# Substitutions at a nanobody interface with an Okeania acyltransferase

The target was 1-acyl-sn-glycerol-3-phosphate acyltransferase from Okeania: MARNREPVENLILYRLLKWSVIVPILKFYFRNNVYGTENVPQQGPFVVVSNHASDLDPPIVSVCMKRPVAYMAKEELFEVPILKQIITLYGAYPVKRGSADRSAIRSALNSLEQGWAVGIFLQGTRTSDGKITEPKLGATLIAAKAKVPLLPVSIYGTHAVKRQGLIANSVPITVRIGELIPPPESTKKQELELISQKCADIINKMHDLGR

The starting binder was a nanobody (VHH): QVQLVESGGGLVQPGGSLRLSCVASGFTFSSYRFLVMGWFRQAPGKEREGLSRIFLRSPNVTSYSDSVKGRFTISRDNAKNTVYLQMNSLKPEDTAVYYCARSKRWTPFTSEYDYWGQGTQVTVSS

The predicted pose of the binder on its target:
């Protein structure tokens, strides 16, 4: 049957990498502020829905959640040896390029069944300003099918990050975590659209608060 | 009429264990898609503090305060309309009146809970 949390070895290794590498970088280089961590369930599956403006967003969200968050990742990232091990440790799963990938939905549902928190970018692609204008239905469909709540998260600042390889400029990053939203009651398109728009409104409102 | 009744409190020595129960009446856990039950405690002269909370529908979604994380486990049995708090490795500072409470929001804050039980005393003493 479904687990009530991710595997223990993944949690232990997540904490080691978080405290030894990621937190020092976020705290000192990016001056990360996090609000609303009390809203994050410590155990049990749920869907993290967020804006997306940078490739840095998944590790930032995962660290701020105080538990690993499984994200889909581009297939190419699984070809880089050290990066492959790191993202696999965090529960990342590969997806083919393009929208509406049915295998990505099944993989997200499987991760939720195994007790992972699963992260999904509400618009599906990065936006230049971090705002959501065209929320997609994937996250809400997955939450409906899995009967799990959604956690809206706003990532502010990563839209200003410019990277060359592993080096990124220093900009302040702020993560705001909203309240859990009930699982959708059905998979009907109208309900999914309503809830997806509600998530977008919440995330954009938190994003508008800025730093 | 919504009622919450705690039981299972008592006197226990340090290092011991107790299991509290909270039986709900006036609603069923399954009749709402989003309800949360929480456990709280209040020691004499102190503010009531949140210990744990659980989502009342599948799947189990839980959170714990730092003071009890790893020692206490919240669970539920929806067929019995009951939420439990398994308290292990009890310490004298866990001595308090323990309350269960219901909320329509996922929240650690007492002000957001709309129904409360009468409480059950837990005393941890040599």
């Amino acid at each position: 049957m479904a687990r009530n949390r991710e595997p223990v070895e993944n949690l232990i290794l997540y904490r080691l990498l978080k405290w030894s590498v990621i937190v020092p970088i976020l705290k000192f280089y990016f001056r990360n502020n996090v609000y609303g961590t009390e809203n994050v369930p410590q155990q049990g599956p749920f869907v993290v829905v967020s804006n997306h403006a940078s490739d840095l967003d998944p590790p930032i969200v995962s660290v701020c959640m105080k538990r690993p968050v499984a994200y889909m990742a581009k297939e190419e990232l699984f070809e880089v040896p050290i990066l492959k091990q790191i993202i696999t440790l965090y529960g990342a799963y590969p997806v083919k390029r393009g929208s509406a990938d049915r295998s990505a939905i099944r993989s997200a549902l499987n991760s939720l069944e195994q007790g992972w928190a699963v992260g999904i970018f509400l618009q599906g692609t990065r936006t230049s300003d971090g705002k959501i204008t065209e929320p997609k239905l994937g996250a809400t469909l997955i939450a409906a099918k899995a009967k799990v709540p959604l956690l809206p998260v706003s990532i502010y600042g990563t839209h200003a990050v410019k990277r060359q390889g592993l080096i990124a400029n220093s900009v302040p990053i702020t993560v705001r975590i909203g309240e859990l939203i009930p699982p959708p009651e059905s998979t009907k398109k109208q309900e999914l659209e309503l809830i997806s728009q509600k998530c977008a409104d919440i995330i954009n409102k938190m994003h508008d608060l800025g730093r | 009429q919504v009622q919450l009744v705690e039981s299972g409190g008592g006197l226990v020595q340090p290092g011991g264990s107790l299991r509290l129960s909270c039986v709900a009446s006036g609603f069923t856990f399954s009749s709402y898609r989003f309800l949360v039950m929480g456990w709280f405690r209040q020691a004499p002269g102190k503010e009531r503090e949140g210990l744990s909370r659980i989502f009342l529908r599948s799947p189990n979604v839980t959170s714990y305060s730092d003071s009890v994380k790893g020692r206490f486990t919240i669970s539920r049995d929806n067929a019995k309309n009951t939420v439990y708090l398994q308290m292990n490795s009890l310490k004298p500072e866990d001595t308090a009146v323990y309350y269960c409470a219901r909320s329509k929001r996922w929240t650690p804050f007492t002000s957001e809970y709309d129904y409360w039980g009468q409480g059950t005393q837990v005393t941890v003493s040599s």

Residues were numbered sequentially along each chain, without an antibody scheme. All structures and outcomes came from computational prediction, and none was measured at the bench.

The site consisted mostly of target loops, around E38–P45, K147–P149 and E179–E185. The binder's CDR2 and adjoining framework lay along target V40–P45, its CDR3 met target E38, N39, P41, E179 and L180, and its CDR1 reached target L180, P182 and E185. Each round modified the running best, initially the starting design.

## 1. F34→L + R53→N

With F34→L + R53→N, the modelled interaction became far weaker. Binder F34 in CDR1 had rested on target L180 and P182, while R53 in CDR2 had hydrogen-bonded to the backbone of target E38. The variant could not be placed reliably, and the effects of its substitutions could not be separated.

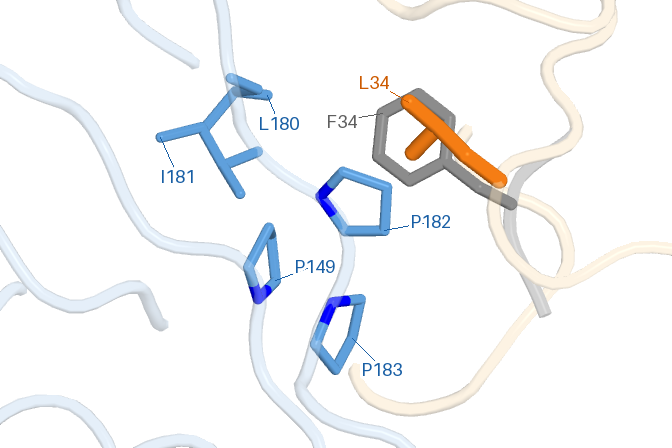
F34→L overlaid on the earlier pose near target L180 and P182, with the old side chain gray, the new one orange and target residues blue. These views use one predicted model apiece and draw its polar contacts as dashes; the text counts only contacts that most of the models share.

## 2. F34→N + R53→Q

The pair F34→N + R53→Q gave a far poorer predicted binder. Neutral amides replaced both the ring against target L180 and P182 and the charged donor to target E38. Either change could have mattered, but no dependable binding geometry emerged.

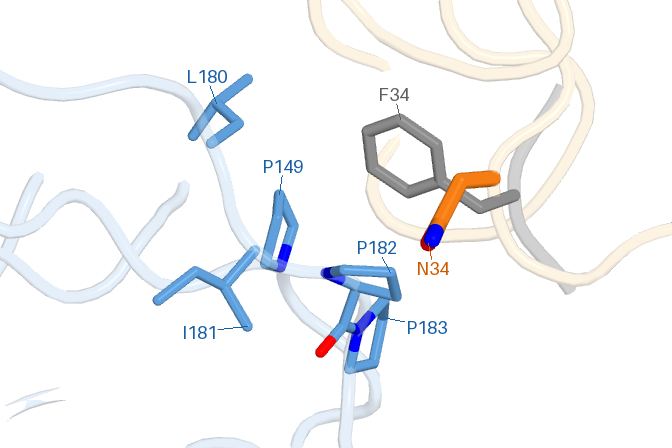
F34→N superposed on the earlier pose, beside target L180, P182 and P183.

## 3. F34→V + N60→V

The variant F34→V + N60→V was predicted to bind far more weakly. Binder N60 had only grazed target Q43, G44 and P45, whereas F34 had made steady nonpolar contact. The new complex was too uncertain to show which substitution was responsible.

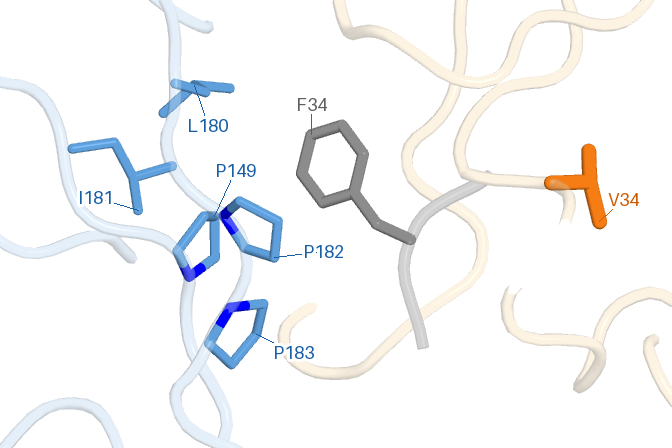
F34→V mapped onto the earlier pose, near target P149, L180 and P182.

## 4. R53→Y

Alone, R53→Y was expected to reduce affinity. The variant's placement was uncertain, but a rigid tyrosine probably could not reproduce the hydrogen bond from the long, flexible arginine to the backbone of target E38.

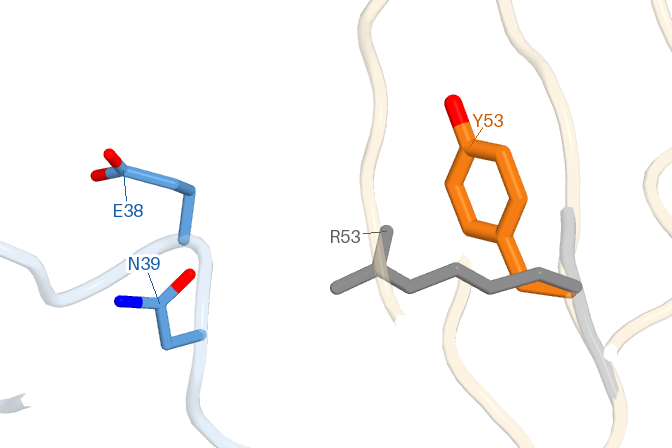
R53→Y overlaid on the earlier pose, with target E38 and N39.

## 5. S58→G

The CDR2 substitution S58→G strengthened the modelled interaction and entered the running best. Serine and glycine both merely brushed target K147, and binder F55 lost its packing against target P183, so the contacts did not explain the gain. Glycine may have let the loop adopt a more favorable backbone conformation.

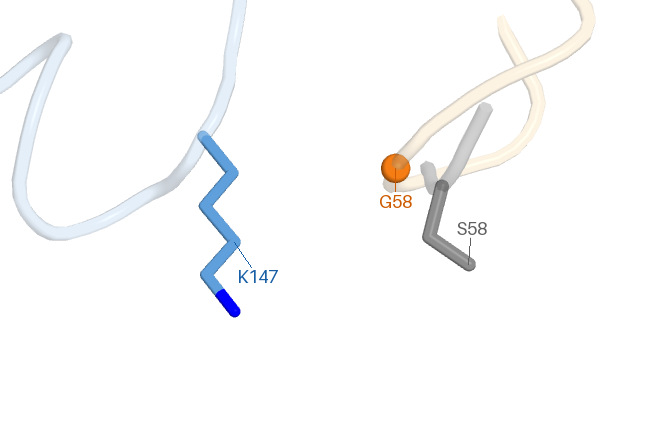
S58→G beside target K147.

## 6. G58→S + F109→G

Combining G58→S + F109→G produced a design inferior by the score. The restored serine remained marginal to target K147. Binder F109, initially against target E38, had no persistent contact by this stage, and neither did its replacement, but binder W106 lost its packing on target N39. Reversing the previous gain could have accounted for the decline, leaving the role of G109 unresolved.

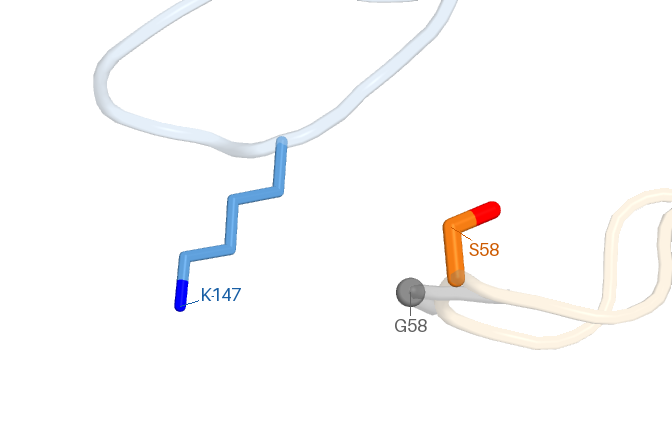
G58→S next to target K147.

## 7. W106→Y

In CDR3, W106→Y left predicted affinity essentially unchanged and was not retained. Tyrosine preserved the packing on target P41 and L180 but gave up that on N39. A smaller aromatic ring apparently covered enough of this nonpolar patch.

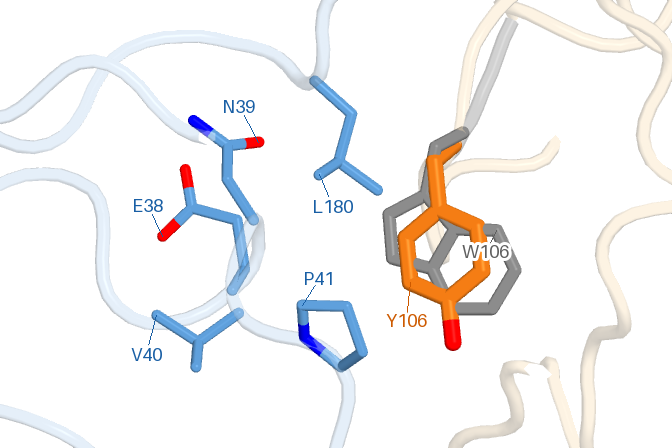
W106→Y among target N39, P41 and L180.

## 8. T62→L

T62→L was about equal by the score, so threonine stayed. Binder position 62 bonded to target Q42 and Q43 backbone to backbone, which probably explained its tolerance. Leucine kept those bonds and added packing on Q43. Elsewhere, binder V61 reached target P149 and binder W106 bonded to the target N39 backbone, while binder P59 lost contact with target V148.

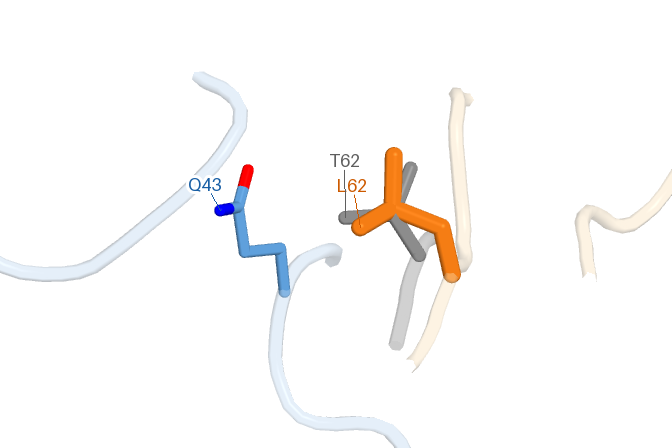
T62→L alongside target Q43.

## 9. L56→V + F109→H

Together, L56→V + F109→H were expected to enhance affinity, and both were carried forward. Neither binder position, in CDR2 and CDR3 respectively, touched the target consistently before or after. An indirect effect on loop shape was possible, but neither substitution could be credited individually.

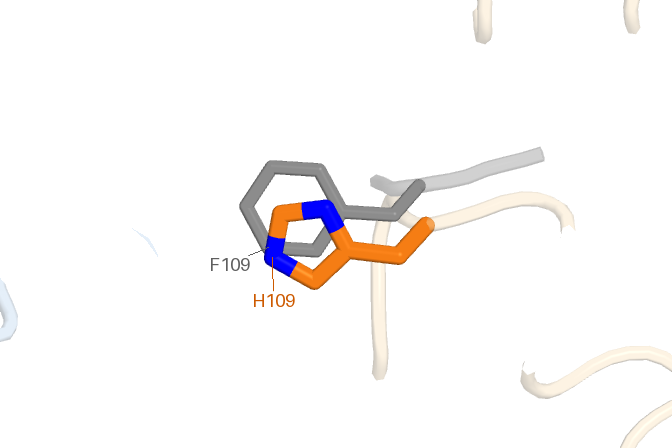
F109→H, with no target residue near enough to draw.

## 10. F55→L

With F55→L, the nanobody was predicted to bind far more tightly, and this variant became the running best. The CDR2 phenylalanine had only skimmed target P149 and P183, whereas leucine settled against P149. The smaller, branched side chain probably fitted this proline surface better than a flat ring did.

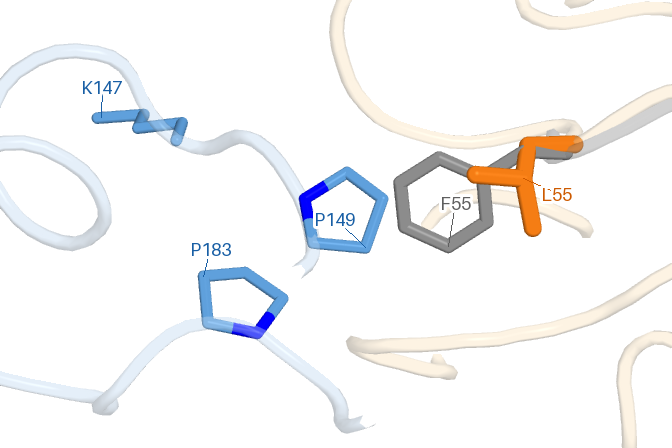
F55→L near target K147, P149 and P183.

## 11. N60→L + T62→S

The modelled interaction held steady with N60→L + T62→S, and neither was adopted. Binder position 60 remained at the fringe of target N4, Q43, G44 and P45. Binder S62 preserved the backbone pairing with target Q42 and Q43 and added a hydrogen bond to Q43, without net benefit to the pair.

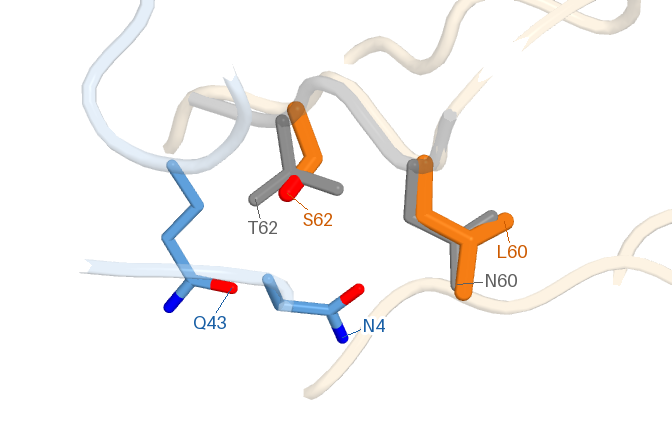
N60→L + T62→S with target N4 and Q43.

## 12. R53→K

R53→K yielded a poorer predicted binder. Lysine hardly reached target E38, and the hydrogen bond to its backbone disappeared. Binder R33 also lost a bond to the target P183 backbone, and binder S63 its packing on target Q42. Since the charge was conserved, this result and round 4 suggested a need for arginine's reach and guanidinium geometry.

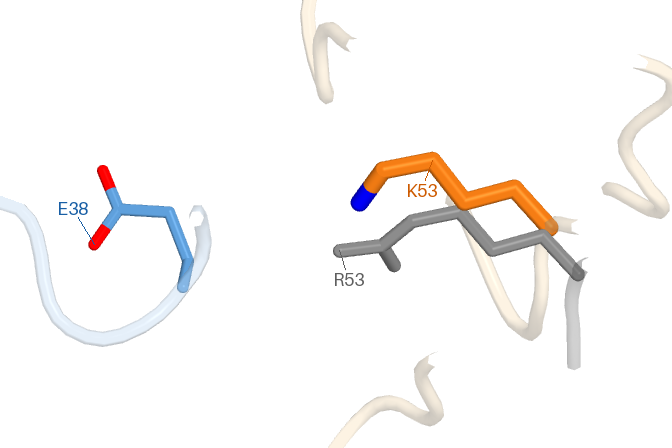
R53→K beside target E38.

## 13. G58→K + V61→D

The combination G58→K + V61→D was far inferior by the score. Binder V61 had nestled against target P41 and G44, and binder G58 had lain near target K147. No trustworthy arrangement was obtained for the variant. Burying aspartate at a nonpolar contact was a plausible cause, as was replacing glycine with a lysine near another positive charge.

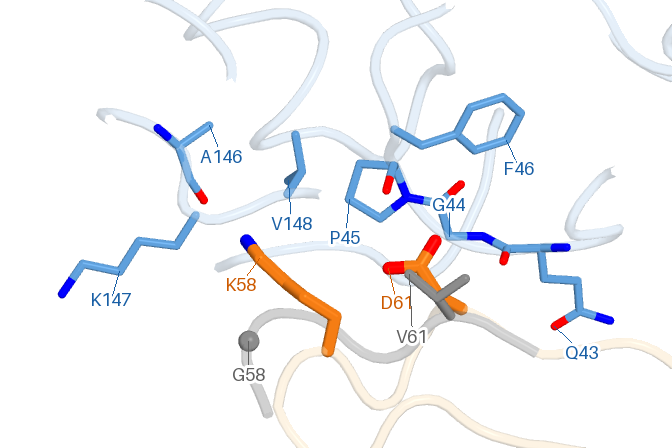
G58→K + V61→D superposed on the earlier pose, with target G44, P45, K147 and V148.

## 14. P59→W + T62→D

P59→W + T62→D weakened the modelled interaction. Tryptophan kept proline's contacts with target P45 and V148, reached A2 and bonded to the A146 backbone. Aspartate preserved the backbone pairing and leaned on target Q43, while the binder N60 backbone gained a bond to target N4. However, binder L55 left target P149, and binder S63 lost its bonds to the backbone of target V40 and Q42. These losses may have outweighed the additions.

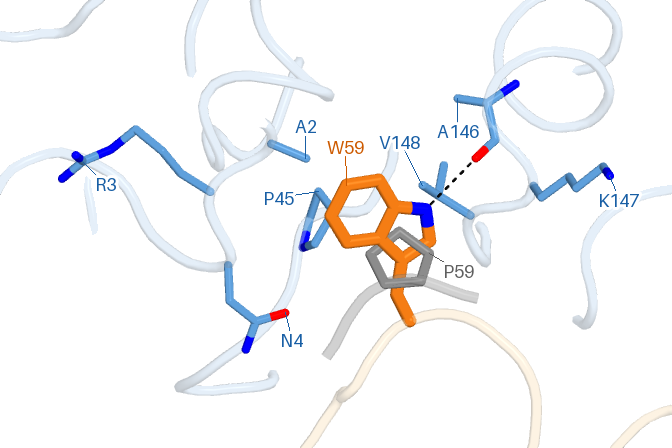
P59→W amid target A2, P45, A146 and V148.

## 15. G58→W + P108→K

G58→W + P108→K was expected to reduce affinity. Tryptophan lay against target K147 and P183, and lysine maintained proline's contact with target E38. Binder S63 gained a different hydrogen bond to target Q42 but lost its packing there and its bonds to the V40 and Q42 backbone. As in round 14, added bulk in CDR2 may have displaced this framework residue, although neither substitution was tested alone.

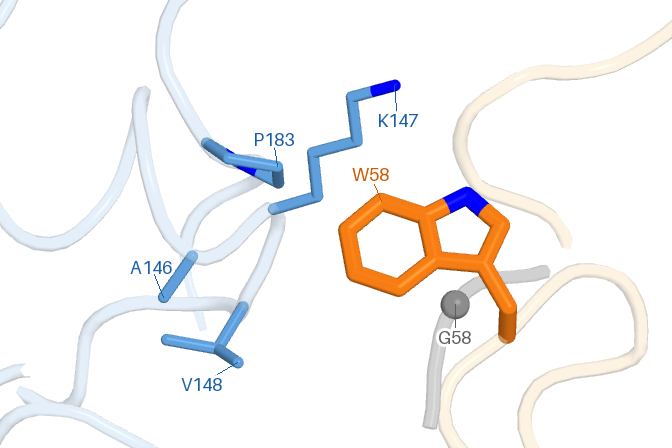
G58→W near target K147 and P183.

## 16. F34→V

On its own, F34→V gave a comparable predicted binder and was not kept. Valine relinquished target P182, but binder L35 took over that contact, perhaps compensating, even though binder R33 lost its interactions with target P183 and E185. The large decline in round 3 might therefore have reflected N60→V, the combination or the earlier background.

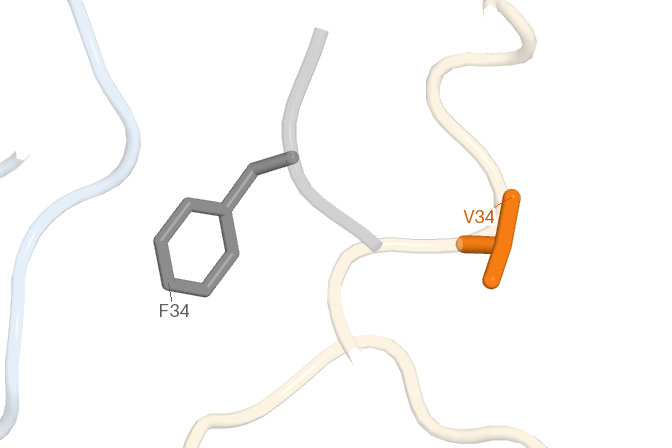
F34→V with the old binder overlaid on the new pose and no target residue close enough to draw.

## 17. P59→K

The P59→K variant was predicted to bind more weakly. Lysine stayed against target P45 and formed a salt bridge with target E113, but no longer packed on V148. The ion pair apparently did not repay the loss of proline's compact fit or backbone constraint.

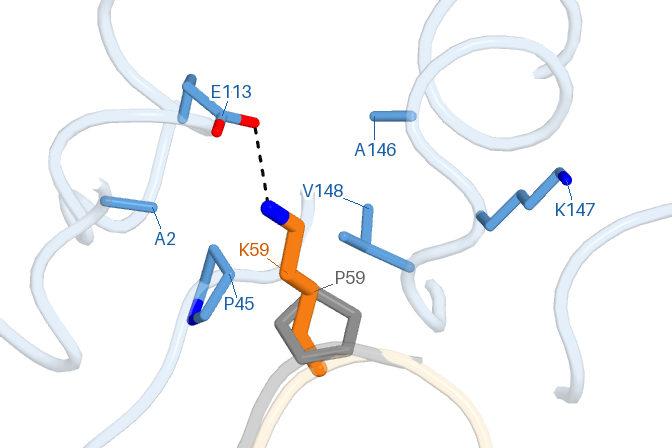
P59→K with target P45, E113 and V148.

## The final design and the target's preferences

The overall best, from round 10, carried F55→L + L56→V + S58→G + F109→H. It had a confidently modelled interface and was predicted to bind far more tightly than the start.

Its sequence was: QVQLVESGGGLVQPGGSLRLSCVASGFTFSSYRFLVMGWFRQAPGKEREGLSRILVRGPNVTSYSDSVKGRFTISRDNAKNTVYLQMNSLKPEDTAVYYCARSKRWTPHTSEYDYWGQGTQVTVSS

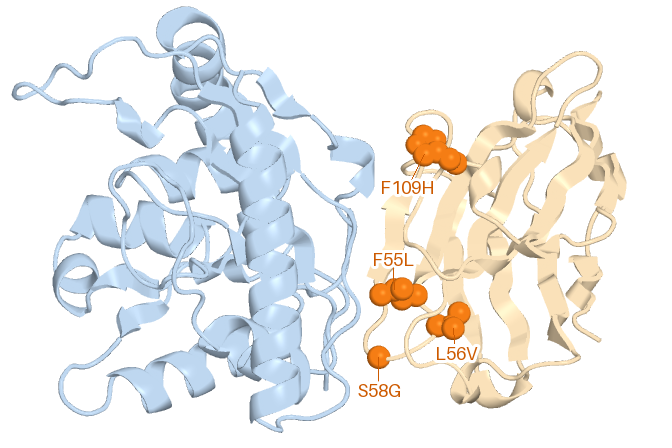
The final complex, with the target pale blue, the binder pale orange and side chains differing from the start as orange spheres.

The predictions favored a compact CDR2 held against the target's backbone. Binder position 53 was best served by arginine bonding to target E38, position 55 by leucine against target P149, and position 58 by glycine. Binder P59 and V61 supplied small nonpolar surfaces for target P41, G44, P45 and V148. Binder residues 62–64 hydrogen-bonded along target V40, Q42 and Q43, with position 62 accepting threonine, leucine or, alongside L60, serine.

Beyond this segment, binder position 106 accommodated tryptophan or tyrosine over target P41 and L180, and F34 was replaceable by valine in the final background. Binder R33 and R105 formed salt bridges with target E185 and E179, respectively, but were never varied. Binder V56 and H109 were supported only as a pair.

The predictions disfavored the tested replacements of binder R53 and P59, as well as variants carrying bulk or charge at positions 58, 59 or 61. They also preferred preserving binder S63's bonds to the target backbone over acquiring new contacts at their expense.